# Shaping a minibinder against a Streptomyces envelope stress protein

A tyrosine flanked by prolines marks this site on an Asp23/Gls24 family envelope stress response protein from Streptomyces. A 70-residue minibinder meets it, a nearby helix and a strand, using two helices of its own.

Target sequence: MNTRPGSPDDGASPPAPAVGLPPPAERGATVIPDRVVARIAARAARTAQSRRAALPPDRDGPTAPHASAAVRTGSVRLHLTMDLPYPTDIPQVCERIQRDVAERVAQLTGLRVGEVLLTVRRLVTAADASRGRVR

Starting binder: GEEERAARRKALIELFRKDLERYRKLAKENPGKREIYKSNGRSVFDYARKRLLPDQAAELKAETDAFLAE

A model of the two together, with the target as the first chain:
């Protein structure tokens, strides 16, 4: 059975210092849980998608991106899953979204973003691009 | 009309091939991400096949499978 426990503690609140302990480093350590970084990444992905690859209005339900994060000492690896409009230049759009998300996550968390993986979940017809135009 | 639909299918095939070739190139340049590029190539094929004639879809399936085998 595989367990991926997320720390339930949002923002460590250190207790009063114990007598005789090394005071500076242990109390100053910042821990950003994977799920917090993932939420930041998902929001950044939503913003990047709306700027780079806006989806047409769709009655089939929400198309919000999903994100997961693997935080390590001072760095993070991100994996995004999202729908994209098509026809478009999918590899190019993905690269632009990955760059936007990496920049935003680094700005907000202070972590170095090592990789941003992006899996295209589903392609949605770009109705305004595919409609016939009468001039 | 049928001529406009045929032109749209042809354009879709051309875009698919451009995207697949880009993913093949990315996979060579970034071997550690190869499975992601293959997965995304499959997603582009899944979209295209539903909007093409059976013979066209079969041709693109062969091209996609060749990439996935690399």
């Amino acid at each position: 059975m595989n367990t991926r426990p997320g720390s339930p503690d949002d923002g460590a609140s250190p207790p009063a210092p114990a007598v005789g302990l090394p005071p500076p480093a242990e109390r100053g350590a910042t821990v950003i849980p994977d799920r917090v970084v993932a939420r930041i990444a998902a929001r950044a992905a939503r913003t990047a998608q709306s700027r780079r690859a806006a989806l047409p209005p769709d009655r089939d339900g929400p198309t919000a991106p999903h994100a997961s994060a693997a935080v390590r000492t001072g760095s993070v690896r991100l994996h995004l899953t999202m729908d994209l409009p098509y026809p478009t230049d999918i590899p190019q759009v993905c690269e632009r979204i990955q760059r936007d998300v990496a920049e935003r996550v680094a700005q907000l968390t202070g972590l170095r973003v090592g990789e941003v993986l992006l899996t295209v979940r589903r392609l949605v017809t770009a109705a305004d691009a595919s409609r016939g135009r009468v001039r | 009309g049928e001529e406009e639909r045929a032109a749209r299918r042809k354009a879709l095939i051309e875009l698919f091939r451009k995207d697949l070739e880009r993913y093949r190139k990315l996979a060579k340049e970034n071997p550690g991400k190869r499975e992601i590029y293959k997965s995304n190539g499959r997603s582009v094929f899944d979209y295209a096949r539903k909007r093409l004639l059976p013979d066209q879809a079969a041709e693109l399936k062969a091209e996609t499978d060749a990439f996935l085998a690399e």

All structures and outcomes here are computer predictions, not measurements. Each step mutates the baseline, the best binder so far.

## Step 1: R22Q

Arg22, in the binder's first helix, rests on target Pro91 and forms a salt bridge with Glu95. With glutamine there, computed binding goes up, making this the baseline. Gln22 keeps the proline contact but loses the bridge, so the contacts do not explain the gain.

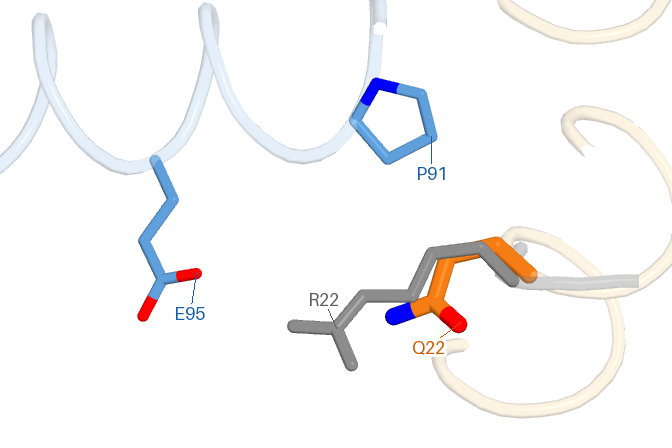
R22Q near Pro91 and Glu95, with the old side chain gray, the new one orange and target residues blue. Each close-up shows one of several predicted models, with close polar atoms joined by dashes; the description keeps to bonds found in a majority of the models.

## Step 2: R8H and F16E

In the same helix, Arg8 has no lasting target contact and Phe16 grazes target Tyr86. Predicted affinity is far lower, with no reliable docking. Phe16 may support the binder's own core, where a charge would be costly, but neither mutation is tested alone.

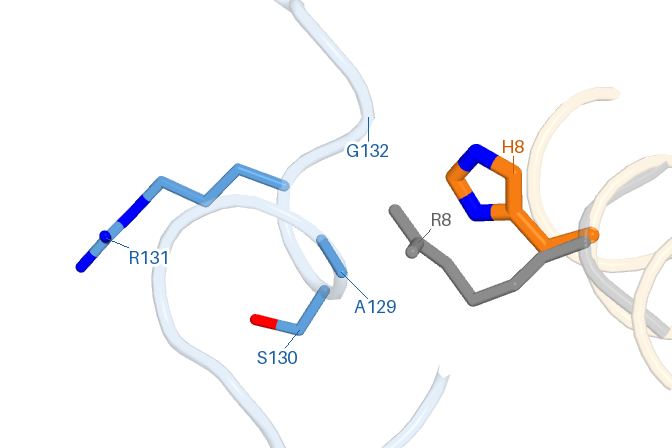
R8H overlaid on the earlier pose, near target Ala129 to Gly132.

## Step 3: L15E and R51K

Leu15 lies against target Tyr86 and Pro87, while Arg51, in the second helix, brushes target Thr125. The pair is predicted to be harmful. Lys51 also brushes the threonine, and Glu15 keeps only the tyrosine contact. A carboxylate may suit these rings poorly.

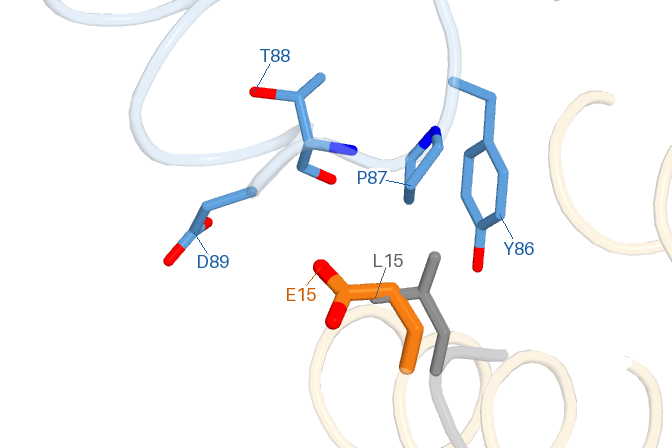
L15E beside target Tyr86, Pro87, Thr88 and Asp89.

## Step 4: L15A and Q22M

Leu15 covers target Tyr86 and Pro87, and Gln22 touches target Pro91. Computed binding goes up, and both mutations enter the baseline. Ala15 hydrogen-bonds to Tyr86 through its backbone, Met22 stays on Pro91, and binder Asp19 gains contact with target Ile90. Alanine may allow a closer approach, and methionine offers proline a nonpolar partner, though their contributions cannot be separated.

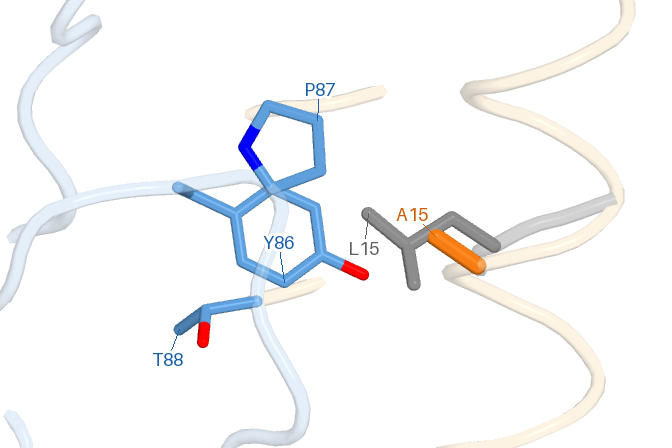
L15A beside target Tyr86, Pro87 and Thr88.

## Step 5: K33Y and R51T

Lys33, in a binder loop, leans on target Glu115 and Leu117, and Arg51 hydrogen-bonds to target Thr125. Computed binding goes down sharply, leaving no trustworthy pose. Tyrosine removes a positive charge near the glutamate, and threonine shortens the reach toward Thr125; either could matter.

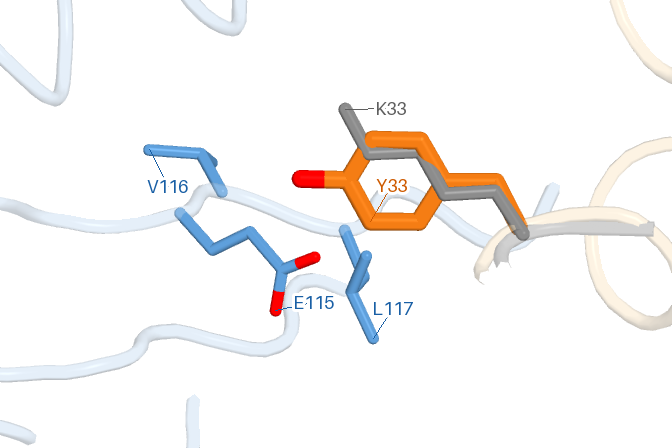
K33Y overlaid on the earlier pose, near target Glu115, Val116 and Leu117.

## Step 6: D19M and Y47W

Asp19 hydrogen-bonds to target Tyr86 and touches Ile90 and Pro91, close to the like-charged Asp89. In the second helix, Tyr47 lies across target Tyr86, Leu123 and Thr125, hydrogen-bonding to Thr125 and the Tyr86 backbone. These mutations are predicted to be very harmful, and no convincing complex forms. Methionine cannot replace the aspartate's hydrogen bond, and tryptophan may be too bulky.

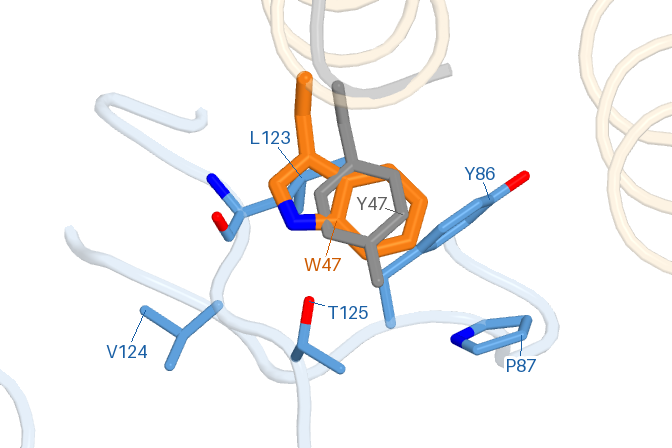
Y47W overlaid on the earlier pose, among target Tyr86, Pro87 and Leu123 to Thr125.

## Step 7: F16H and D19M

Both old residues hydrogen-bond to target Tyr86, Phe16 through its backbone. Predicted affinity is much lower, and the binder's placement becomes uncertain. Both variants carrying D19M fare badly, suggesting that the hydrogen bond outweighs any repulsion from target Asp89, although each has another mutation too.

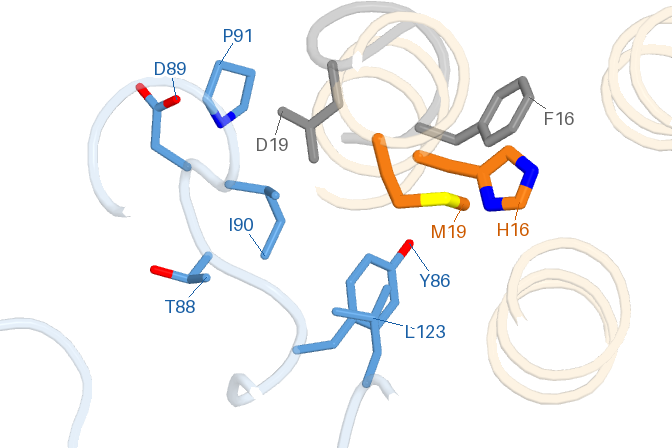
D19M and F16H near target Tyr86, Thr88 to Pro91 and Leu123.

## Step 8: Y47F

This removes the hydroxyl from Tyr47, which hydrogen-bonds to target Thr125 and the Tyr86 backbone. Computed binding hardly moves, and the baseline stays. Phe47 loses those bonds but contacts target Tyr86, Leu123, Val124 and Thr125, while binder Asp19 leaves Ile90. The ring seems to do most of the work.

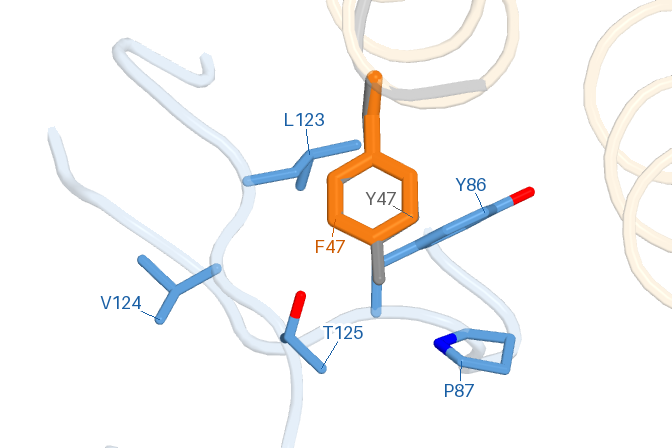
Y47F among target Tyr86, Pro87 and Leu123 to Thr125.

## Step 9: M22V and Y47V

Met22 sits on target Pro91, and Tyr47 spans target Tyr86, Leu123 and Thr125. With valines, computed binding goes down steeply. Val22 still meets Pro91, but Val47 reaches only Leu123. Binder Asp19 loses its bond to Tyr86, and binder Ser43 lets go of target Val120. The missing ring is the likelier cause, as valine fills much less space.

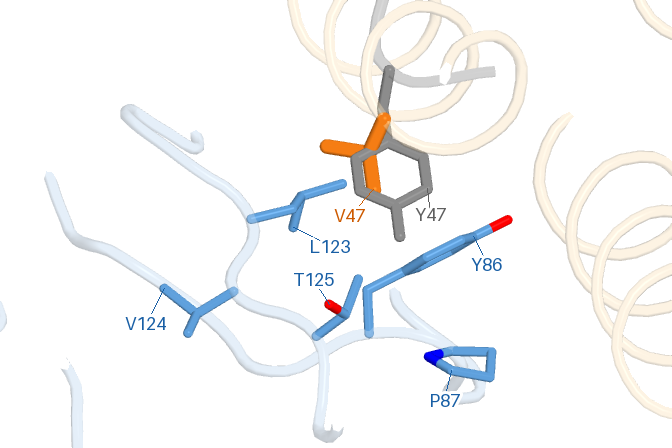
Y47V among target Tyr86, Pro87 and Leu123 to Thr125.

## Step 10: L12Y and Y47R

Leu12 and Tyr47 touch target Tyr86 from different binder helices. Predicted affinity is far lower, without a dependable pose. Arginine brings charge to a largely nonpolar patch, and the new tyrosine could crowd Tyr86.

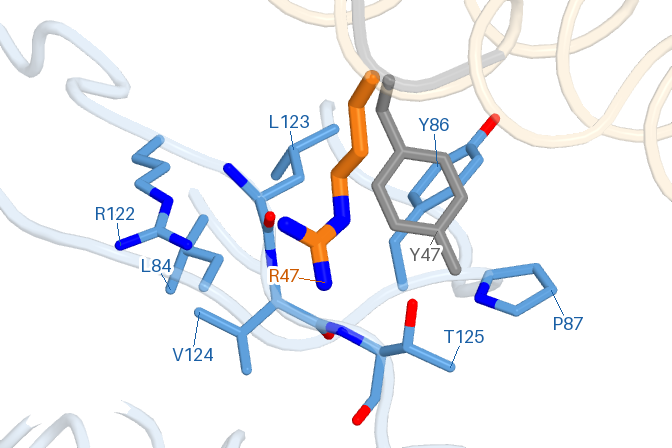
Y47R overlaid on the earlier pose, near target Leu84, Tyr86, Pro87 and Arg122 to Thr125.

## Step 11: Y23F and K33L

Tyr23 contacts target Ile90 and Pro91, and Lys33 contacts target Glu115 and Leu117. Together the mutations are predicted to be very harmful. Phe23 makes no persistent contact, and Leu33 retains only Leu117. Binder Ile36 slides from Leu117 to target Thr119, and binder Asp19 leaves Pro91. The lost hydroxyl or the lost charge may have helped position the binder.

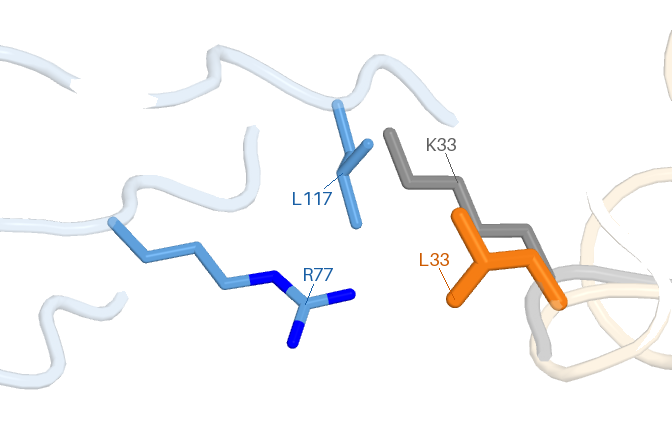
K33L near target Arg77 and Leu117, with the old binder overlaid on the new pose.

## Step 12: N40R and S43L

These second-helix residues grip the target strand: Asn40 hydrogen-bonds to the Leu118 and Val120 backbone, and Ser43 to that of Val120. Computed binding goes down a long way. In a shifted pose, Arg40 touches target Ile90 and bonds to the Leu118 backbone, while Leu43 meets Val120, Arg122 and Leu123. A charged side chain beside isoleucine may be poor compensation for the lost bonds.

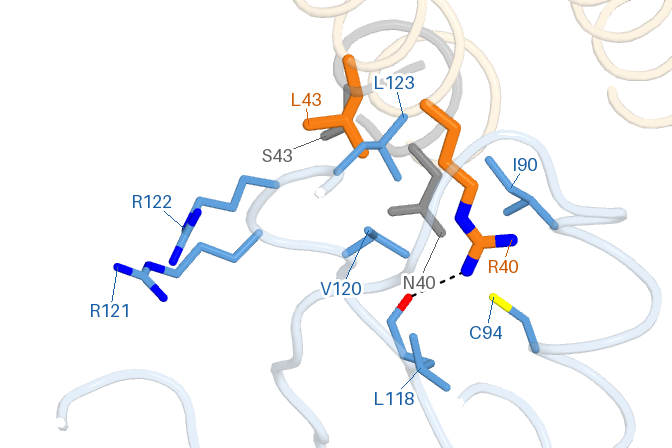
N40R and S43L near target Ile90, Cys94, Leu118 and Val120 to Leu123.

## Step 13: S39G and Y47L

Ser39 skims target Thr119, and Tyr47 covers target Tyr86, Leu123 and Thr125. Predicted affinity is much lower, and docking is unreliable. Glycine may loosen the helix, and leucine, though nonpolar, lacks a flat aromatic face.

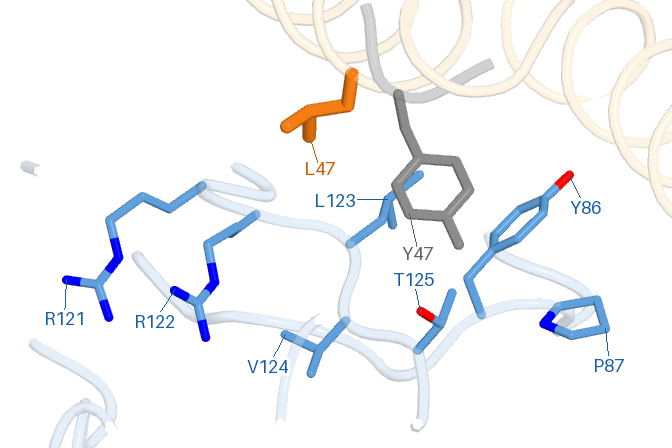
Y47L near target Tyr86, Pro87 and Arg121 to Thr125.

## Step 14: N40W and S43L

Asn40 and Ser43 hydrogen-bond to the target strand's backbone and touch Val120. The pair is predicted to be helpful and joins the baseline. The pose shifts, with Trp40 against target Ile90, Pro91 and Cys94, and Leu43 against Val120 and Leu123. Binder Leu26 reaches Pro91, while binder Asp19 moves from Asp89, Ile90 and Pro91 onto Tyr86.

Only position 40 differs from step 12, so tryptophan accounts for that contrast, probably by covering the nonpolar face of the target helix. The contribution of Leu43 remains unknown.

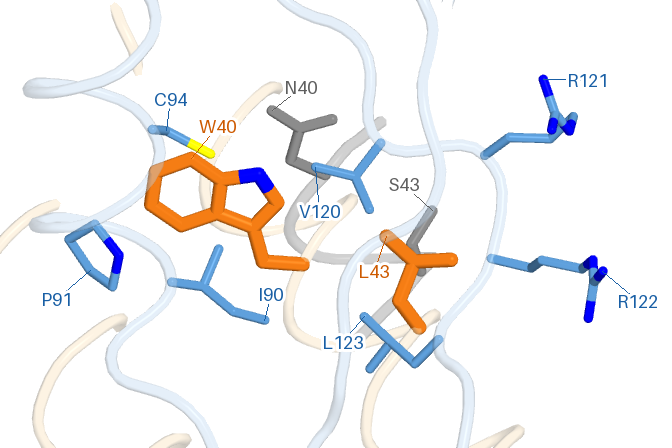
N40W and S43L near target Ile90, Pro91, Cys94 and Val120 to Leu123.

## Step 15: Y47F

Tyr47 now touches target Tyr86, Leu123, Val124 and Thr125, hydrogen-bonding to the last. The mutation is predicted to be harmless but no real gain, so tyrosine stays. Phe47 keeps the same neighbors without the bond, again suggesting a dispensable hydroxyl.

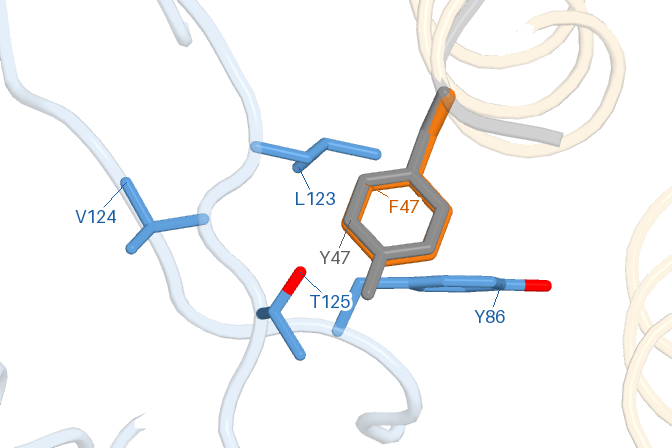
Y47F among target Tyr86 and Leu123 to Thr125.

## Step 16: Y23E

Tyr23 rests against target Pro91. With glutamate, computed binding goes down sharply. Glu23 finds no stable partner, binder Ala15 loses its bond to Tyr86, and binder Trp40 and Tyr47 rearrange their contacts. Tyrosine probably helps seat the first helix, and step 11 hints that a ring alone may not suffice.

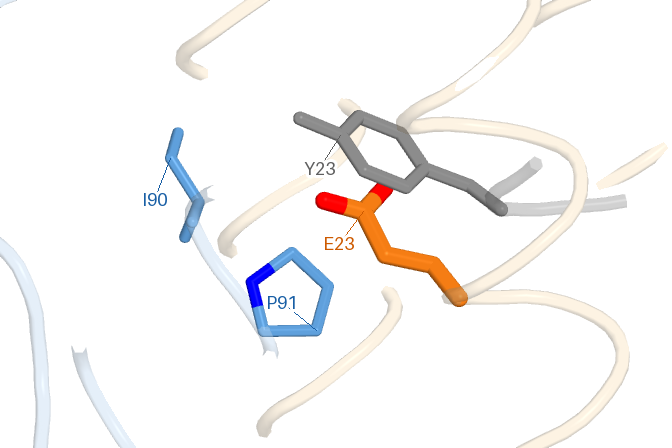
Y23E near target Ile90 and Pro91.

## Step 17: R5S

Arg5, near the binder's N-terminus, has no regular target contact. Predicted affinity is essentially unchanged, and the baseline stands. Ser5 makes none either, as expected outside the interface.

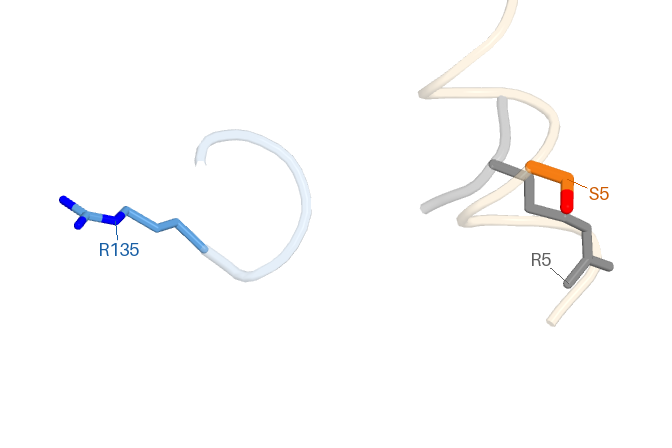
R5S with target Arg135.

## Step 18: L43Y and Y47L

Leu43 lies on target Val120 and Leu123, and Tyr47 on Tyr86 and Leu123 to Thr125. The combination is predicted to be very harmful, yielding no credible pose. Tyrosine may crowd position 43, and it apparently cannot make up for the ring lost a turn away.

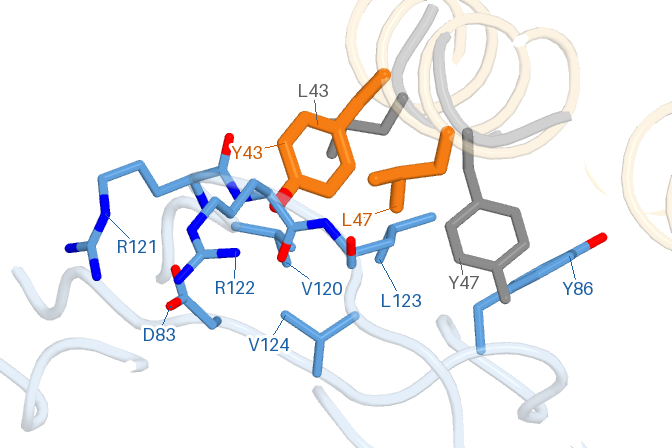
Y47L and L43Y overlaid on the earlier pose, near target Asp83, Tyr86 and Val120 to Val124.

## The resulting binder

The best design comes from step 14 and carries L15A, R22M, N40W and S43L. Its interface is confidently modelled, and its predicted affinity is far higher than at the start.

Final sequence: GEEERAARRKALIEAFRKDLEMYRKLAKENPGKREIYKSWGRLVFDYARKRLLPDQAAELKAETDAFLAE

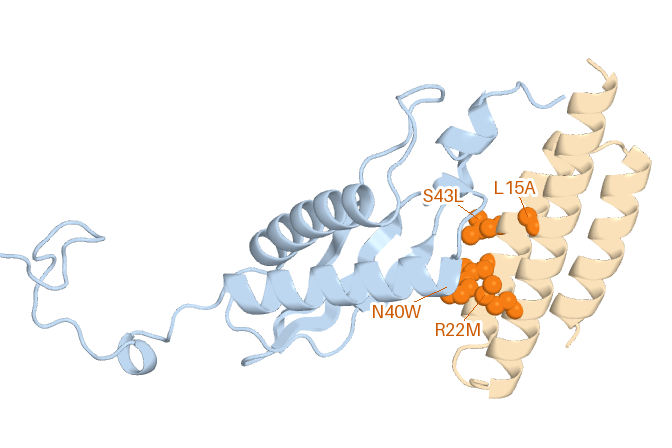
The final complex, with the target pale blue, the binder pale orange and side chains that differ from the start as orange spheres.

## What this target wants

The predictions favor surrounding target Tyr86 with binder Leu12, Val44 and Tyr47, with hydrogen bonds from Asp19 and the backbones of Ala15 and Phe16. Binder position 47 does best with tyrosine or phenylalanine, spanning Tyr86 and target Leu123 to Thr125. Every other replacement there fares badly, though always alongside another mutation.

On the target helix, they favor uncharged cover: binder Trp40 over Ile90, Pro91 and Cys94, with Met22, Tyr23 and Leu26 around Pro91. Binder Leu43 supplies a nonpolar partner for target Val120 and Leu123. The salt bridge to target Glu95 appears expendable.

They disfavor glutamate at binder position 23 and arginine at 40. Less certainly, they argue against a charge at 15 or 16, and against replacing Asp19 or Lys33.